# Fitting a minibinder to a DinB superfamily protein

How can a small protein cover greasy side chains without clashing with the charges beside them? This site on a DinB superfamily protein from Actinomycetes poses that problem, with mostly helical surfaces that mix leucine and alanine with arginine, glutamate and aspartate.

Target sequence: MAGFTTVEQPAAGGSGTAHGIAGGLAWRPMERWGADLYGDPCRDCGFAWPRDPGAAVRRVEELPARFSDLLAGRDGRERHPELAWNPAGYVSHVTDNLRAWAERLAGARLAGAVAVTGYDQDLLARARRYNDIAPAAALWSLEGAVHAWARCVPAAIEEQVVLRHDTRGPQRAEDVARNNAHDGVHHLWDVRRILAHTDGHPRP

Starting binder: MEKIVTLSKEELLELLRTSMEDAYGFDYALNNNKMTKEEFKKYYKAKQEYKKLFYKAKKNGGKMSEKDFEKLLEIREALFK

Nothing here is measured; all structures and outcomes are computed predictions. Each mutant is compared with the parent, the best design so far. Mutations belong to the 81-residue binder, and residues numbered above 81 belong to the target.

## Asn31Thr

In which direction, if any, does Asn31Thr move binding?

Prediction: Neither way, so the parent stays. On helix 1, threonine keeps asparagine's contacts with the target's His147 and Ala148 and adds Arg151, with no evident benefit.

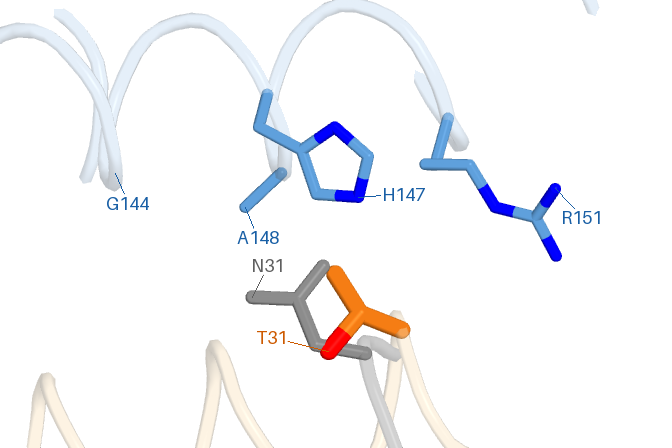
Asn31Thr beside His147, Ala148 and Arg151, with the old side chain gray, the new one orange and target residues blue. Dashes in these pictures mark polar contacts in a single prediction; the discussion ignores those that don't recur across predictions.

## Lys41Arg

Is Lys41Arg harmful or helpful?

Prediction: Harmful, apparently, and it is dropped. Lys41 on helix 2 rests against the target's Leu110 and Ala111, presumably through its hydrocarbon stem. Arginine's broader tip may fit poorly, but the mutant cannot be placed reliably, so the cause is uncertain.

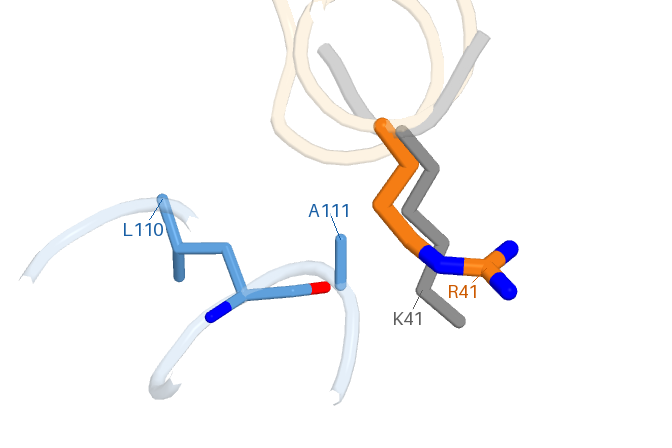
Lys41Arg with the target's Leu110 and Ala111.

## Lys51Thr

Suppose Lys51Thr is introduced. What happens to binding?

Prediction: It likely improves, and this mutant becomes the parent. Lys51 on helix 2 holds a positive charge near the target's Arg104, whereas threonine makes no lasting contact. Relief of repulsion plausibly explains the gain. Elsewhere, Leu30 picks up Ala148, and Lys58 loses its salt bridge to Asp120.

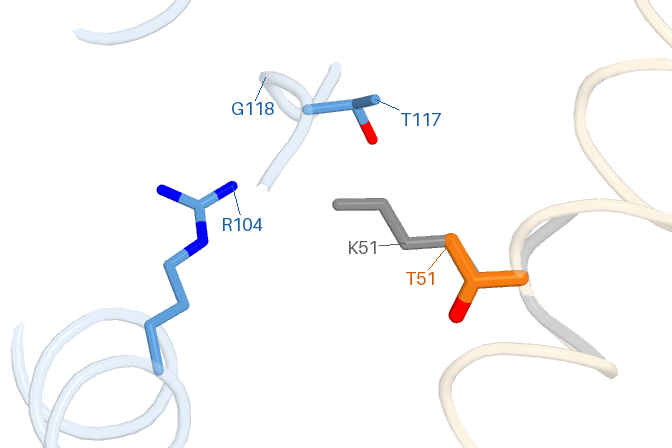
Lys51Thr with the target's Arg104, Thr117 and Gly118.

## Gln48Arg

Is the Gln48Arg mutant expected to keep, gain or lose binding?

Prediction: Likely to lose a great deal, so the parent stands. Gln48 on helix 2 hydrogen-bonds to the backbone of the target's Ala115, in a loop. The mutant has no dependable modelled position, so contacts cannot explain the loss.

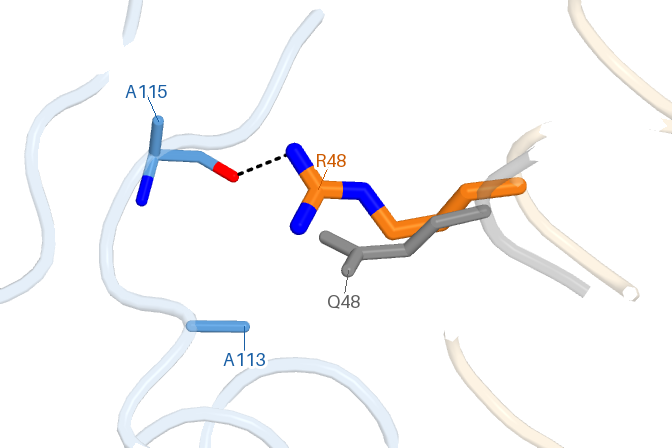
Gln48Arg with the target's Ala113 and Ala115.

## Ala23Thr + Asp27Met + Asn31Val

Which way, if any, does binding shift with Ala23Thr + Asp27Met + Asn31Val?

Prediction: Sharply upward, and all three helix 1 mutations are carried forward. Where alanine had no stable contact, Thr23 meets the target's Arg99 and hydrogen-bonds to Glu103. Met27 gives up aspartate's salt bridge to Arg99 to lie against Ala102 and Glu103. Val31 trades hydrogen bonds to the Gly144 and Ala148 backbones for packing against Ala148 and Arg151.

Greater nonpolar coverage plus a well-placed hydroxyl may outweigh the lost polar bonds, though no single mutation can take the credit.

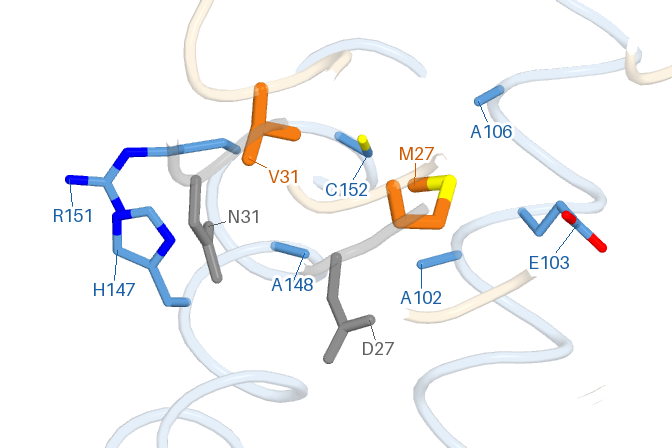
Asp27Met and Asn31Val with the target's Ala102, Glu103, Ala148 and Arg151.

## Met27Arg

Does Met27Arg help or harm?

Prediction: It appears to harm greatly, and methionine stays. Packing against the target's Ala102 and Glu103 gives way to a positive charge near Arg99, and Tyr43 also stops packing against Glu103. Repulsion and lost coverage probably combine, at a position where both acidic and neutral side chains find partners.

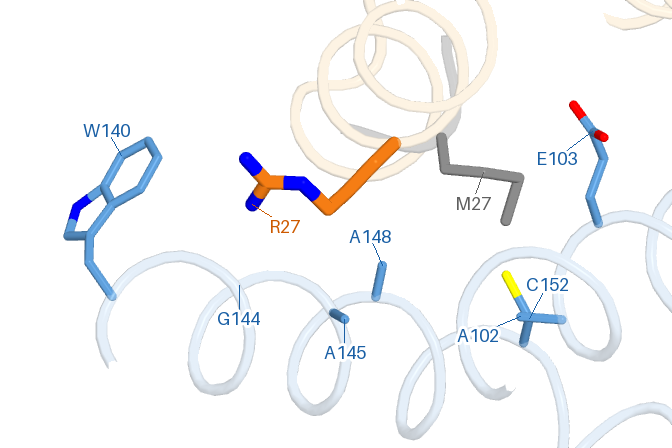
Met27Arg with the target's Ala102, Glu103, Trp140 and Ala148.

## Leu13Ala + Leu16Phe + Val31Lys

Suppose helix 1 receives Leu13Ala + Leu16Phe + Val31Lys. How does binding respond?

Prediction: It probably weakens greatly, and the set is discarded. Leu13 covers the target's Leu123, Arg126 and Ala127, while alanine only grazes Leu123 and Ala127. Phe16 keeps Leu123 and Leu124 but exchanges Ala127 for Tyr119. Lys31 adds Cys152 to valine's contacts, yet brings a positive charge beside Arg151. Thinner packing or repulsion could be responsible; the effects cannot be separated.

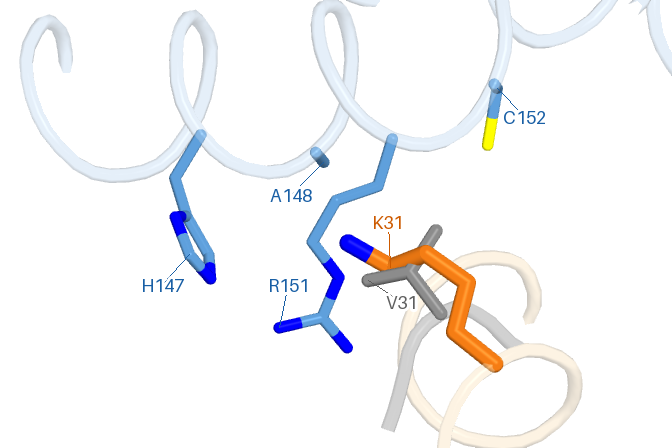
Val31Lys with the target's Ala148, Arg151 and Cys152.

## Leu16Val + Thr23His + Lys58Leu

Should Leu16Val + Thr23His + Lys58Leu keep, gain or lose binding?

Prediction: A large loss is likely, so the parent remains. Val16 still touches the target's Leu123, Leu124 and Ala127. His23 retains the hydrogen bond to Glu103 but leaves Arg99. On helix 2, Leu58 meets Leu123 as lysine does, while nearby Tyr55 loses its packing and backbone hydrogen bond at Asp120. Similar partners may conceal a poorer fit, with no one mutation clearly to blame.

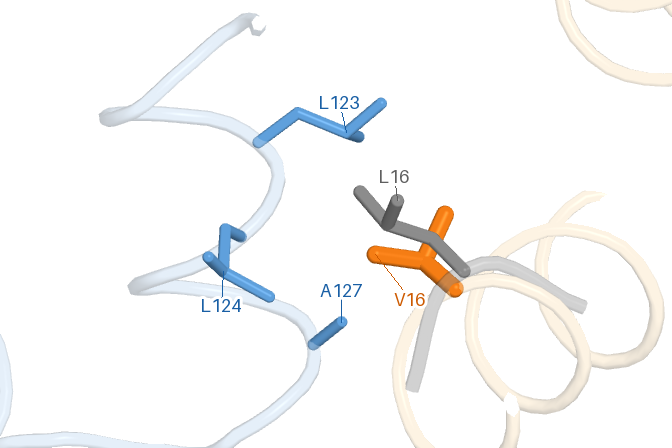
Leu16Val with the target's Leu123, Leu124 and Ala127.

## Tyr44Leu

What direction, if any, does binding take with Tyr44Leu?

Prediction: Downward, and tyrosine is retained. From helix 2, its ring spans the target's Glu103, Arg104, Gly107 and Ala113. Leucine reaches only Glu103 and Gly107, and Gln48 loses its bond to Ala115. Glycine leaves a shallow space that a flat ring probably fills better.

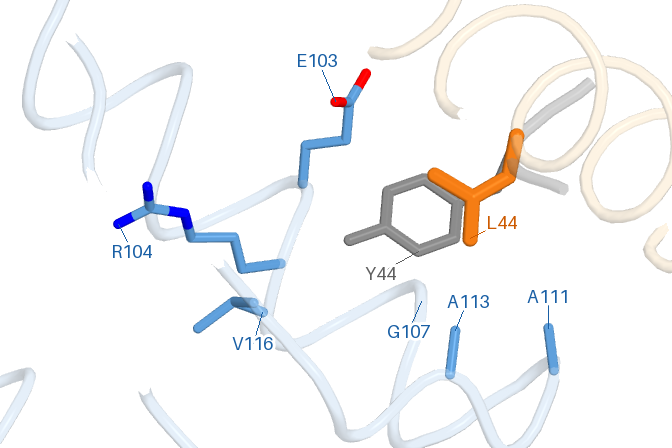
Tyr44Leu with the target's Glu103, Arg104, Gly107 and Ala113.

## Lys58Tyr

Is Lys58Tyr helpful or harmful?

Prediction: Neither, apparently, and the parent is unchanged. Both side chains lean on the target's Leu123, suggesting that a hydrocarbon stem serves as well as a ring here.

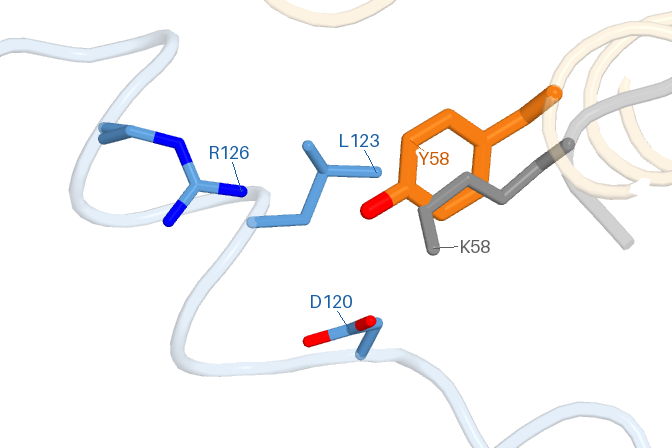
Lys58Tyr with the target's Asp120, Leu123 and Arg126.

## Thr23Pro + Lys37Leu + Gln48Ile

Suppose the binder carries Thr23Pro + Lys37Leu + Gln48Ile. What becomes of binding?

Prediction: It probably becomes much weaker, and none is kept. Pro23 loses threonine's contacts with the target's Arg99 and Glu103, and may distort helix 1 because proline lacks a backbone NH. Leu37 on helix 2 preserves lysine's contact with Leu110. Ile48 cannot hydrogen-bond to Ala115 and just brushes Ala113. Losing two side-chain hydrogen bonds is a plausible cause, although individual costs are unknown.

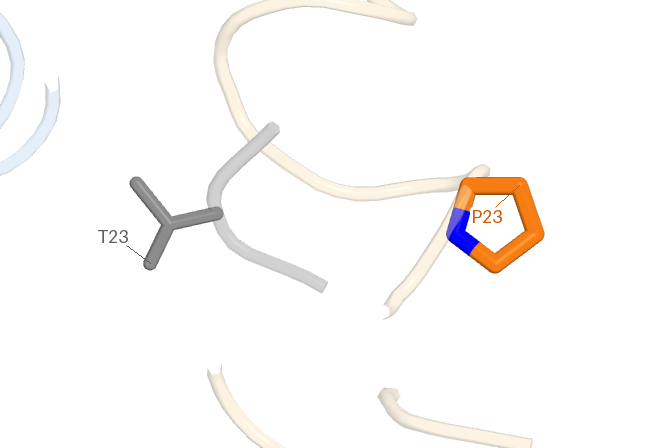
Thr23Pro, with the old binder laid onto the new pose and no target residue near enough to draw.

## Lys47Arg

Would Lys47Arg be expected to keep, gain or lose binding?

Prediction: Likely to keep it, and lysine stays. Either residue on helix 2 forms a salt bridge with the target's Glu103, so charge seems to matter more than shape. A bridge appearing between Glu21 and Arg128 brings no clear advantage.

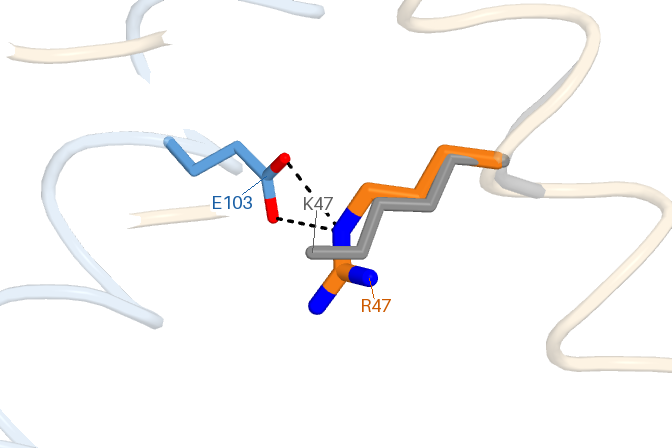
Lys47Arg with the target's Glu103.

## Ala78Leu

Does Ala78Leu send binding up, down or neither way?

Prediction: Upward, making this mutant the parent. Neither residue, on helix 3, has a persistent target contact, so the interface offers no explanation. Leucine might steady the binder's own fold, but that is conjecture.

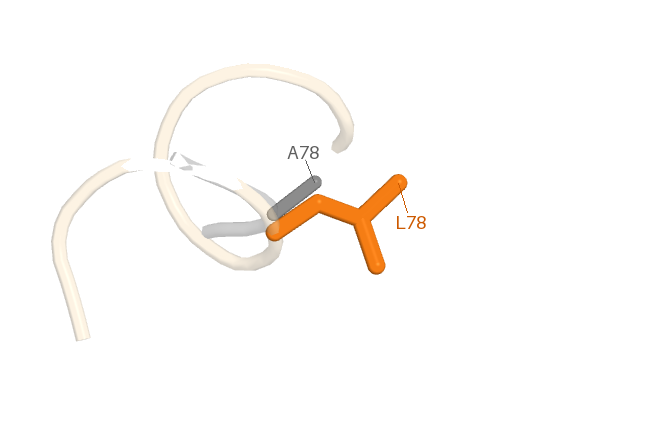
Ala78Leu, with no target residue near enough to draw.

## Leu30Phe + Gln48Arg + Lys59Arg

Is Leu30Phe + Gln48Arg + Lys59Arg harmful or helpful?

Prediction: Apparently neither, so the parent holds. Phe30 on helix 1 keeps the target's Leu110 and adds Cys152. Arg48 preserves the backbone hydrogen bond to Ala115 and packs against it and Ala113. Position 59 on helix 2 stays out of steady contact. Given the earlier predicted loss with Gln48Arg alone, its effect seems to depend on the surrounding sequence.

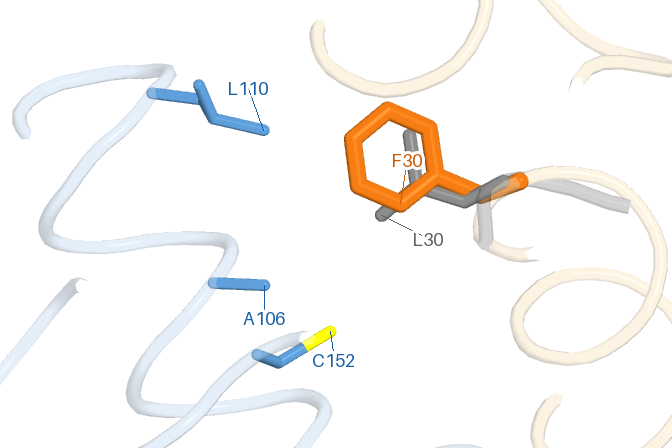
Leu30Phe with the target's Ala106, Leu110 and Cys152.

## Leu12Ile + Lys58Val + Lys59Arg

Suppose Leu12Ile + Lys58Val + Lys59Arg is introduced. What happens to binding?

Prediction: Probably little change, and the parent stays. Ile12 on helix 1 gains a contact with the target's Leu123, Val58 maintains one, and position 59 again has no lasting partner. Several binder residues already surround Leu123, so another may add little.

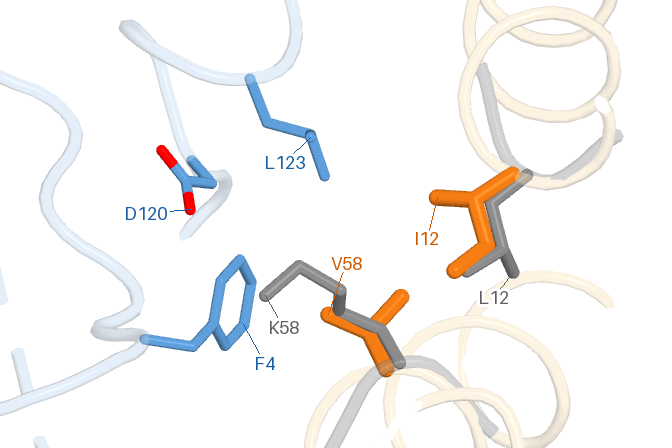
Lys58Val and Leu12Ile with the target's Asp120 and Leu123.

## What this target wants from a binder

The best design carries Ala23Thr + Asp27Met + Asn31Val + Lys51Thr + Ala78Leu. It is predicted to bind far better than the start, with a confidently modelled interface.

Final binder: MEKIVTLSKEELLELLRTSMEDTYGFMYALVNNKMTKEEFKKYYKAKQEYTKLFYKAKKNGGKMSEKDFEKLLEIRELLFK

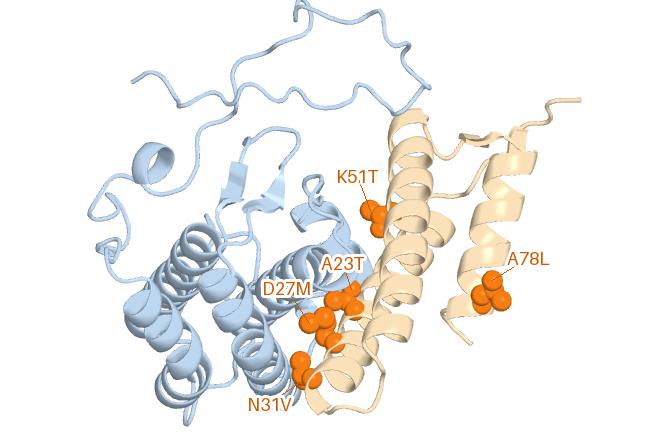
The final complex, with the target pale blue, the binder pale orange and side chains differing from the start as orange spheres.

The predictions favor nonpolar coverage of two target patches. Binder residues Leu13, Leu16, Met20 and Phe54 cover the area around Leu123 and Leu124, while Leu30, Phe40 and the stems of Lys37 and Lys41 surround Leu110. Between these patches, the target's Glu103 takes hydrogen bonds from Thr23 and Tyr43 and a salt bridge from lysine or arginine at 47. Gln48 and Tyr55 bond to loop backbone.

The models also favor an aromatic ring at 44, methionine at 27 together with threonine at 23 and valine at 31, a small neutral residue at 51, and leucine at 78, away from the interface. Position 58 accepts varied side chains. They argue against positive charge facing the target's Arg99 or Arg104 and against arginine at 41, and suggest caution with arginine at 48. Smaller residues at 13 or 16, proline at 23 and lysine at 31 are also suspect, though each appears only in combination.